# Shaping a minibinder against a NUDIX hydrolase

The starting design is a helical minibinder of 92 residues that rests its first and fourth helices against the target, a NUDIX hydrolase from Chloroflexota. Every structure and binding effect described here is computed, not measured.

Target sequence: MILEEKTISSEIIYQGNVISLKVDTVELSNGIISTREIINHSGSVAIVALDNDNLSLLMVRQYRKAVEEAVLEVPAGTLEINEDPLICAHRELEEETGYAANHMEKIGSIMVSPGFLDEKTDIYFAKDLYLGNINPDDDEVLLLEKYSIQEILDLINREILTDAKTIAAIHYAIQKGKISI

Starting design: SVSRAALVRRVIAVVKTYPENDEARRLRREDAAALEAYEKFEAAAATGDLDLTFNAYRKLVKAFRKARRRLRRRERRERGGDGDRDRDRDRN

Computed backbone of the complex, before any changes:
């Protein structure tokens, strides 16, 4: 209540395929009027996919234009409008890796950057993988890579792997006892 | 415990809600590829086969995504939009 900011007005500045940008005029609890630049996003999933050797994770490497680098990540993707997050996790895993999972379970969630972005990522653990329908998107280029859990932790420690949702997902999986060193 | 058949029916029911909204109806009305993908999805879902339904669902999602991009490009041009470069690659 004291921390809540009352929306007085809202103006959409840009409406894209993935995000929209708005500026809200807000009133603080002390009566001060201010503005908030807010990016709206439909939400996302991230999947810690344990290979059947129980030692390795399926990872993807893809170019991220916003940072102009190829980035090593867990499989992940944006919810489509009206899409159930569990269904999305299955869909994104298969699209990006070619594998389906007999076990898929939510293990956590994160706010990505709530200072300006309303994206929430639901984190899933997948195991008992089997080869699914390999049909990659025409406009999607990514590499499937397999790493031991220890290799991933080393990459994180050396700050070579720095993708926030990936780091969070790996540590959720360890903390929940789904994977171990 | 819930039978496998009941679980399969429940999953198909959840997936069938995906295209049941006003935006999806607009996409089907205004985009031929979106309509085709929707018709194939409905046919697959009607079989009650989970694998067929889920494969068609994935194709429907891709088709709607592409249709949404095409519609937004058209709307930008109609509002006096720019000499538009392909902004459909925002996700990269």
């Amino acid at each position: 209540m004291i921390l809540e900011e009352k929306t007085i007005s809202s103006e959409i500045i840009y409406q894209g395929n993935v995000i929209s940008l708005k500026v809200d005029t807000v009133e603080l609890s002390n009566g001060i009027i201010s503005t908030r630049e807010i990016i709206n996003h439909s939400g996302s999933v991230a999947i810690v996919a344990l290979d059947n050797d129980n030692l390795s994770l399926l990872m993807v490497r893809q170019y991220r234009k916003a940072v102009e680098e190829a980035v090593l990540e867990v499989p992940a993707g944006t919810l489509e409008i009206n899409e159930d997050p569990l269904i999305c996790a299955h869909r994104e895993l298969e699209e990006e890796t070619g594998y389906a999972a007999n076990h898929m379970e939510k293990i956590g969630s994160i706010m990505v950057s709530p200072g300006f972005l309303d994206e929430k990522t639901d984190i899933y653990f997948a195991k008992d993988l089997y080869l699914g329908n390999i049909n990659p998107d025409d406009d999607e280029v990514l590499l499937l890579e397999k790493y031991s859990i220890q290799e991933i932790l080393d990459l994180i420690n050396r700050e070579i792997l720095t993708d926030a949702k990936t780091i969070a997902a790996i540590h959720y999986a360890i903390q929940k006892g789904k994977i171990s060193i | 415990s819930v039978s496998r058949a009941a679980l399969v029916r429940r999953v198909i029911a959840v997936v069938k809600t995906y295209p049941e909204n006003d935006e999806a109806r607009r996409l089907r009305r205004e985009d031929a590829a979106a309509l085709e993908a929707y018709e194939k999805f409905e046919a697959a879902a009607a079989t009650g086969d989970l694998d067929l339904t889920f494969n068609a669902y994935r194709k429907l999602v891709k088709a709607f995504r592409k249709a949404r991009r095409r519609l937004r490009r058209r709307e930008r041009r109609e509002r006096g939009g720019d000499g538009d470069r392909d902004r459909d690659r925002d996700r990269n």

On binder helix 1, V14 and V15 lie against target D84 and I87, while T17 and Y18 meet the target loop around N82. On helix 4, F54, Y57, R58 and V61 cover a target helix bearing I87, H90, R91 and E94. Farther along, binder R65 and R68 form salt bridges with target E80, and R72 reaches target N17.

## Round 1: R58E/R65F

Binder R58 leans on target R91 and pairs with E94, while binder R65 pairs with target E80, close to the like charge of R91. After R58E/R65F, the binder is predicted to show a large loss in affinity relative to the starting design.

The variant cannot be placed on the target with confidence. Removing both salt bridges and putting an acid near target E94 could explain this, but the two effects cannot be separated.

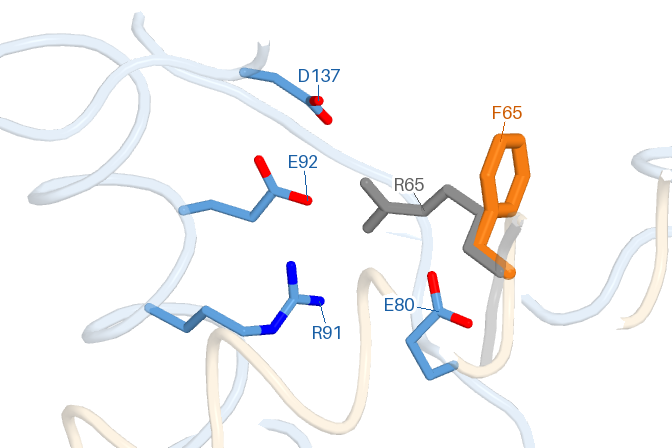
R65F, with the variant laid onto the earlier pose, shows the old side chain in gray, the new in orange, and target E80, R91, E92 and D137 in blue. In every panel, a dashed line is a polar contact in that particular model; the text goes by what most predictions agree on, which may be fewer bonds.

## Round 2: E20Q

E20, on binder helix 1, only grazes target N82. With E20Q present, the binder's predicted hold on the target stays about the same. Glutamine grazes N82 too, suggesting that the charge here matters little. The starting design stays.

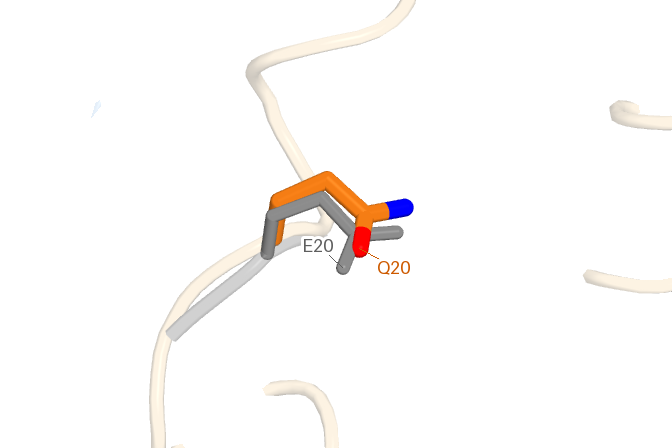
E20Q is shown with no target residue near enough to draw.

## Round 3: Y18R/R58M

Binder Y18 rests on target E80 and makes a backbone hydrogen bond to N82; binder R58 contacts target R91 and E94. When it comes to Y18R/R58M, predicted binding gets far better, and this becomes the best design so far.

R18 hydrogen-bonds to the backbone of target I81, and M58 lies across target R91, E94 and E95. The pose shifts: binder V14, V15 and T17 lose their original contacts, while R4 pairs with target E94 and L7 settles on target I87 and H90. Neutral, flexible methionine may suit a patch of mixed charges, though this round isolates neither replacement.

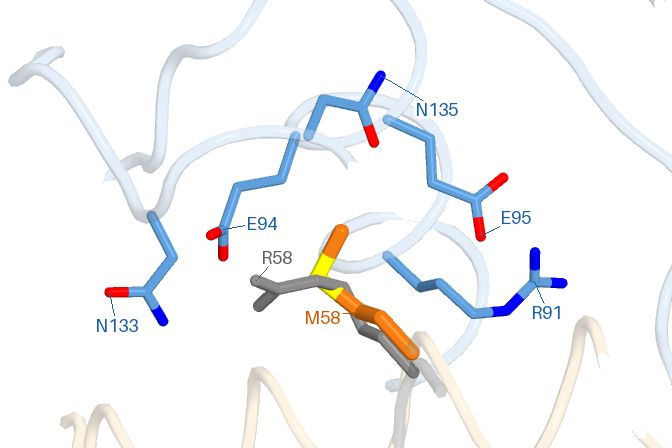
R58M is shown with target R91, E94, E95, N133 and N135.

## Round 4: D51W

D51, on binder helix 4, has no lasting contact with the target. The binder is modified through D51W, and its predicted affinity falls below that of the best design so far.

Tryptophan reaches Y130 on a target strand, but the pose moves, separating binder R4 from target E94, and binder L7 and V14 from target I87. The new contact apparently costs more than it brings, and D51 stays.

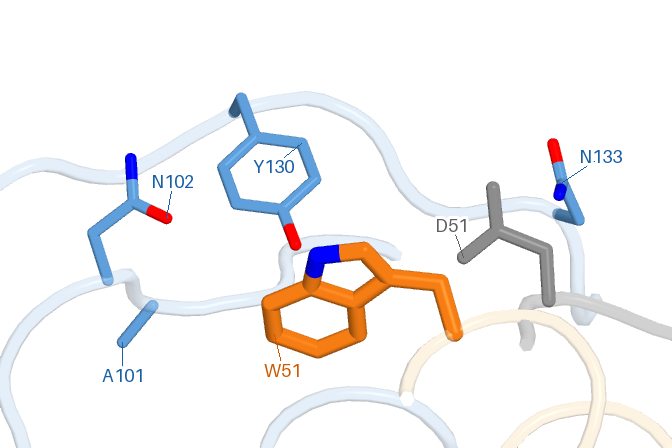
D51W is shown with target A101, N102, Y130 and N133.

## Round 5: F54H/N55D

On binder helix 4, F54 sits against target H90 and R91, and N55 brushes target N133. After F54H/N55D, the binder shows a predicted loss in affinity, so the pair is dropped.

H54 hydrogen-bonds to target E94 but lacks the phenylalanine's packing, and D55 finds no stable partner. The smaller, more polar ring may cover the target helix poorly, although the added acid could also be responsible.

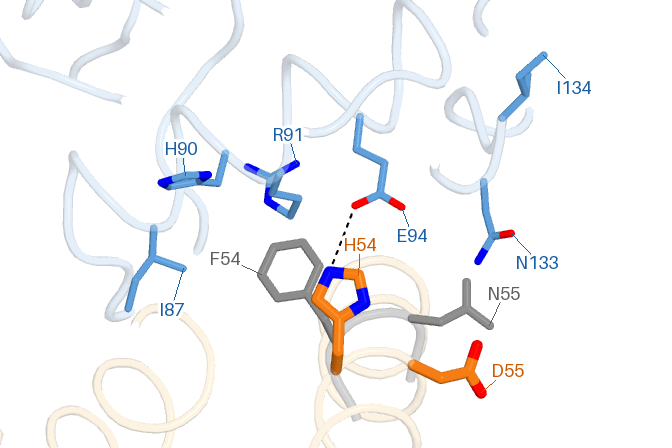
F54H/N55D is shown with target I87, H90, R91, E94, N133 and I134.

## Round 6: T17S

In the current pose, T17 on binder helix 1 makes no consistent target contact. With T17S in place, the binder's grip is expected to stay about level.

Serine also stays clear of the target, which probably explains why the methyl group is dispensable. Binder R72 stops packing against target N17 at no evident cost. T17 is retained.

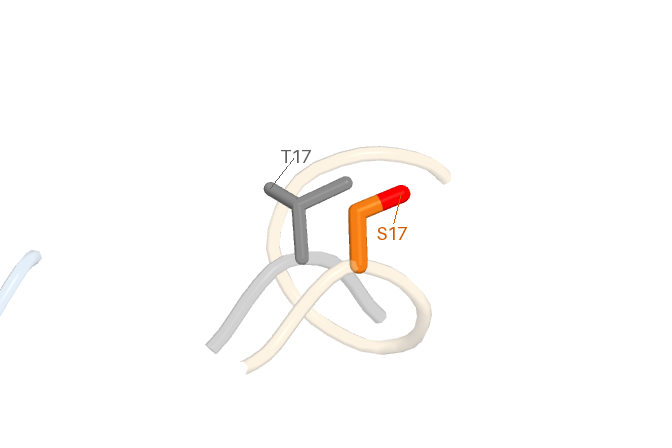
T17S is shown with no target residue within drawing range.

## Round 7: R68K

R68, on binder helix 4, forms a salt bridge with target E80. As for R68K, computed binding stays about where it was.

Lysine gives up the bridge and only skims target N17, so this particular charge pair seems to contribute little. The design keeps R68.

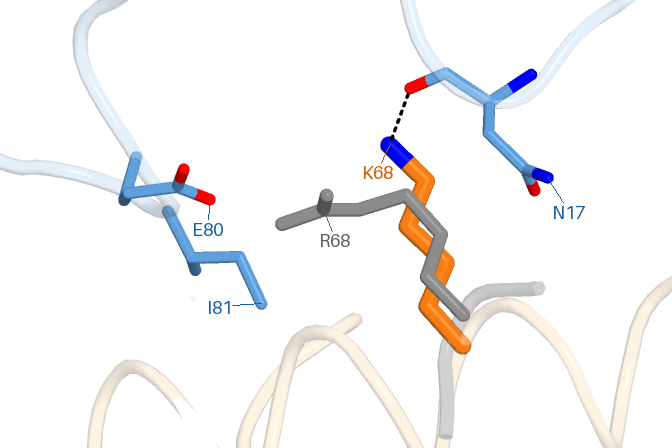
R68K is shown with target N17, E80 and I81.

## Round 8: F54W

Binder F54, lying against target H90 and R91, now changes alone. Through F54W, the binder's predicted affinity rises, giving a new best design so far.

Tryptophan covers target I87, H90 and R91 and hydrogen-bonds to E94. Elsewhere, binder V14 gains target N82, while Y57 loses target R91 and R68 its bridge to target E80. Histidine also bonds to E94 in round 5, so the likely advantage of the indole is that it combines this bond with broad packing.

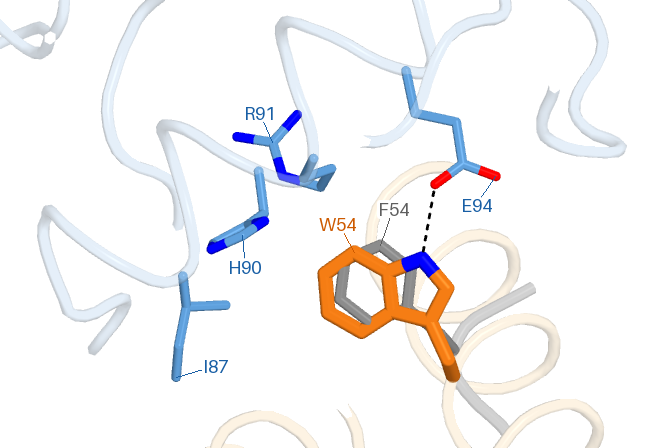
F54W is shown with target I87, H90, R91 and E94.

## Round 9: V11F/N55S

V11, on binder helix 1, touches target I87, and binder N55 now packs against and hydrogen-bonds to target N133. After V11F/N55S, the binder is predicted to lose affinity relative to the best design so far.

F11 still touches I87, but S55 lets go of N133, and binder R10 loses its packing on target D84 and I87. New contacts from binder A24 and R65 do not compensate. Crowding by the ring, the lost hydrogen bond, or both may be at fault. Neither replacement is kept.

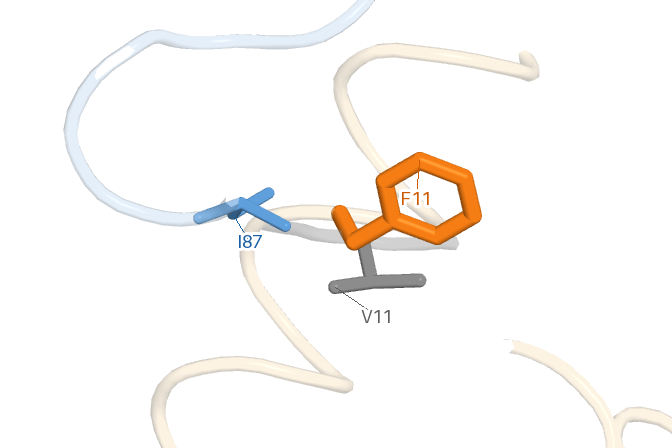
V11F is shown with target I87.

## Round 10: V2I

V2, in the binder's opening loop, rests on target L86. Provided V2I is present, the modelled hold on the target is about as firm as before.

Isoleucine meets the same leucine, so either branched hydrophobic side chain seems adequate. V2 remains.

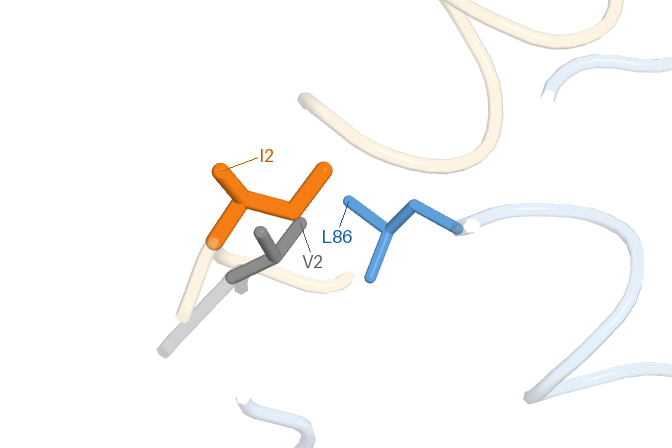
V2I is shown with target L86.

## Round 11: P19L

P19, on binder helix 1, has no regular partner on the target. When it comes to P19L, predicted binding gets worse, and proline stays.

Leucine finds no partner either. Binder R68 regains target E80 and V14 leaves target N82, but these contacts do not explain the loss. Proline's constrained backbone may help set the local shape.

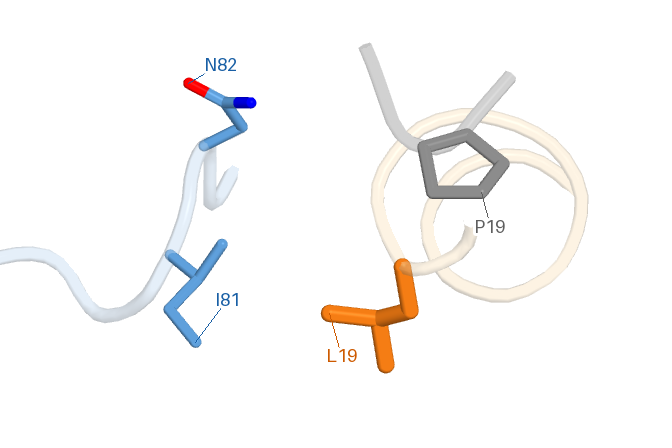
P19L is shown with target I81 and N82.

## Round 12: R18K

By now, R18 on binder helix 1 makes only glancing contact with target N82. The binder is modified through R18K, and its computed affinity holds roughly steady.

Lysine makes no lasting contact, suggesting that neither positive side chain does much here. The best design so far is unchanged.

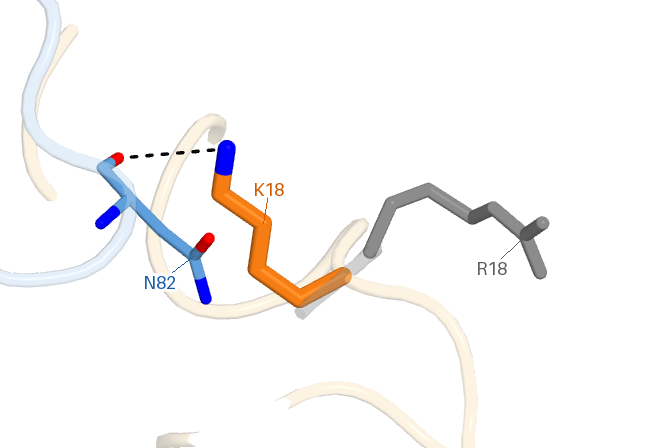
R18K is shown with target N82.

## Round 13: L7T/R72Y

L7, on binder helix 1, lies against target I87 and H90. R72, on helix 4, runs along target Q15, G16 and N17 and bonds to the G16 backbone. After L7T/R72Y, the binder shows a large predicted loss in affinity, and both are discarded.

T7 keeps its neighbors and adds a hydrogen bond to H90. Y72 bonds to target Y14 and still touches G16 and N17. Despite other new contacts, binder R10 loses its packing on target D84, L86 and I87. Poorer nonpolar cover of that patch is a plausible cause, but either replacement could drive the loss.

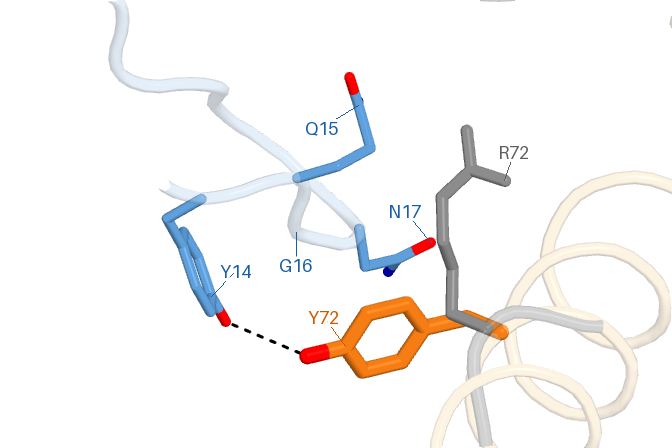
R72Y is shown with target Y14, Q15, G16 and N17.

## Round 14: R10H/E20Q

On binder helix 1, R10 stretches over target D84, L86 and I87 and forms a salt bridge with D84, while E20 grazes target N82. With R10H/E20Q present, the binder's hold is predicted to loosen, so the pair is set aside.

H10 hydrogen-bonds to D84 and touches I87, but the salt bridge and the L86 contact disappear. Q20 still grazes N82. Since E20Q alone is neutral in round 2, on an earlier design, the loss probably reflects arginine's missing reach and charge.

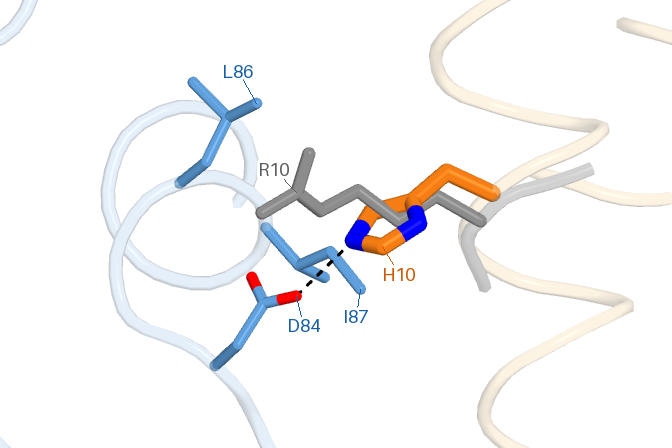
R10H is shown with target D84, L86 and I87.

## Round 15: S1Y

The binder's first residue, S1, touches H103 on a target strand. As for S1Y, modelled binding stays about where it was.

Tyrosine leans on target N102 instead. A chain end can presumably trade one small contact for another cheaply. S1 is retained.

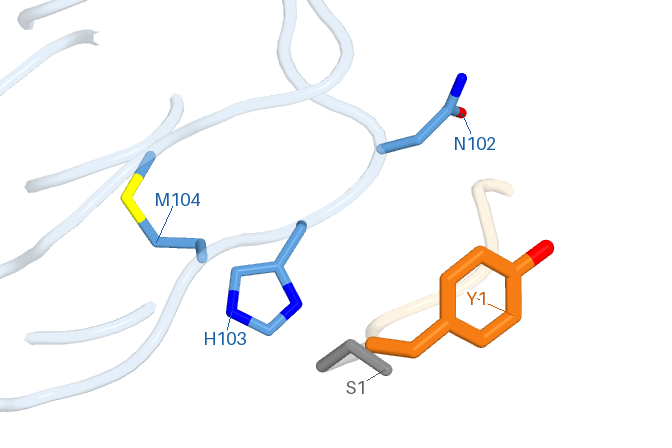
S1Y is shown with target N102, H103 and M104.

## Round 16: R69K

R69, on binder helix 4, pairs with D139 in a target loop. Modified through R69K, the binder keeps about the same predicted affinity.

Lysine preserves the salt bridge, so either positive residue appears to serve. Binder M58 loses touch with target R91 without a clear penalty. R69 stays.

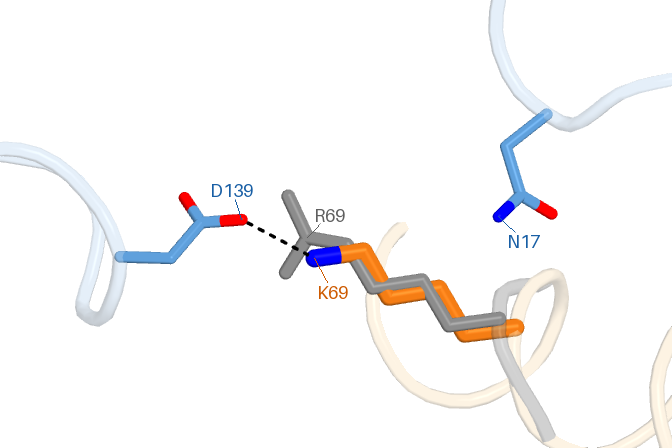
R69K is shown with target N17 and D139.

## Round 17: N21S

N21, in the loop after binder helix 1, hydrogen-bonds to target N82. After N21S, predicted affinity is about on a par with the best design so far, which stays in place.

Serine only brushes target I81 and N82. New hydrogen bonds from binder R18 to the target's N82 backbone, and between the backbones of binder V2 and target N102, may offset the lost one.

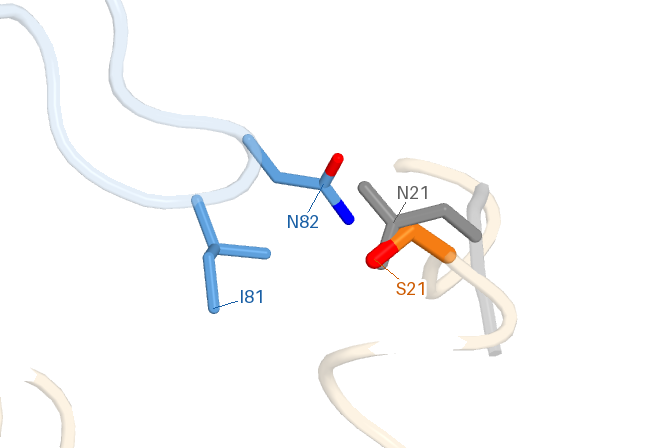
N21S is shown with target I81 and N82.

## Round 18: R18Y

Binder R18 lightly touches target N82, and R18Y restores the starting residue. Provided R18Y is present, the binder's hold is predicted to tighten greatly, and the replacement is kept.

Tyrosine packs against target I81 and hydrogen-bonds to its backbone. Binder T17 gains a bond to target N82, and S1 bonds to the backbone of target N102 and M104, while binder R10, V14 and R68 shed some packing. A rigid ring probably fits this loop better than flexible arginine or lysine. This also hints that R58M drives the gain in round 3, although the surrounding design has since changed.

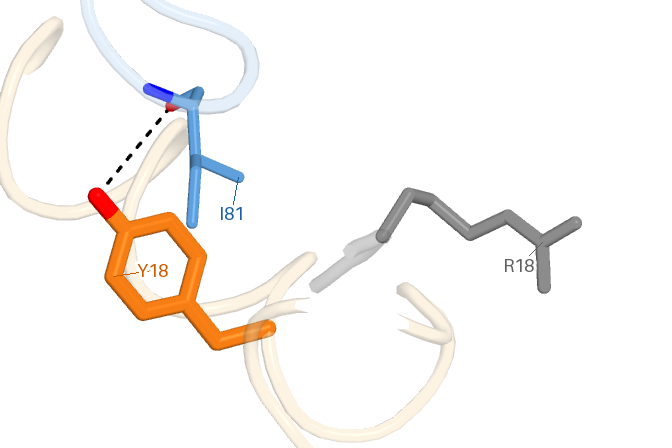
R18Y is shown with target I81, with the old binder laid onto the new pose.

## The final design

The best design overall comes from round 18 and is predicted to bind far better than the start, with a confidently modelled interface. Because position 18 returns to tyrosine, the net change is just F54W/R58M.

Final design: SVSRAALVRRVIAVVKTYPENDEARRLRREDAAALEAYEKFEAAAATGDLDLTWNAYMKLVKAFRKARRRLRRRERRERGGDGDRDRDRDRN

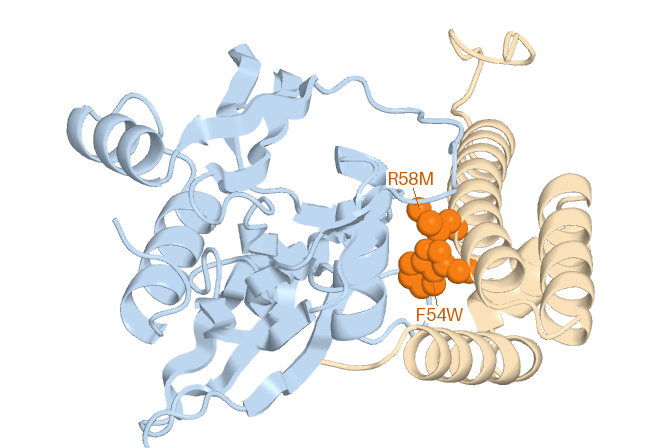
The final complex shows the target in pale blue, the binder in pale orange, and the changed side chains W54 and M58 as orange spheres.

## What this target wants from a binder

The predictions favor broad packing over the target helix from L86 to E95. On binder helix 4, that means a large aromatic hydrogen-bond donor at 54 and, probably, a long neutral side chain at 58, alongside Y57 and V61. On helix 1, nonpolar L7 and V11 cover target I87, and a long, positive residue at 10 reaches target D84. At binder position 18, tyrosine is favored for engaging target I81, with proline kept beside it.

Around this core, binder R65, R68 and R69 meet target acids, and lysine is tolerated at 68 or 69. Binder positions 1, 2, 17, 20 and 21 accept the replacements tried with little predicted effect.

The predictions disfavor tryptophan at 51, leucine at 19 and, most likely, histidine at 10. They also disfavor R58E/R65F, L7T/R72Y, F54H/N55D and V11F/N55S, though only as pairs. Above all, they argue against gaining a new contact at the expense of the packing around target I87, H90 and R91.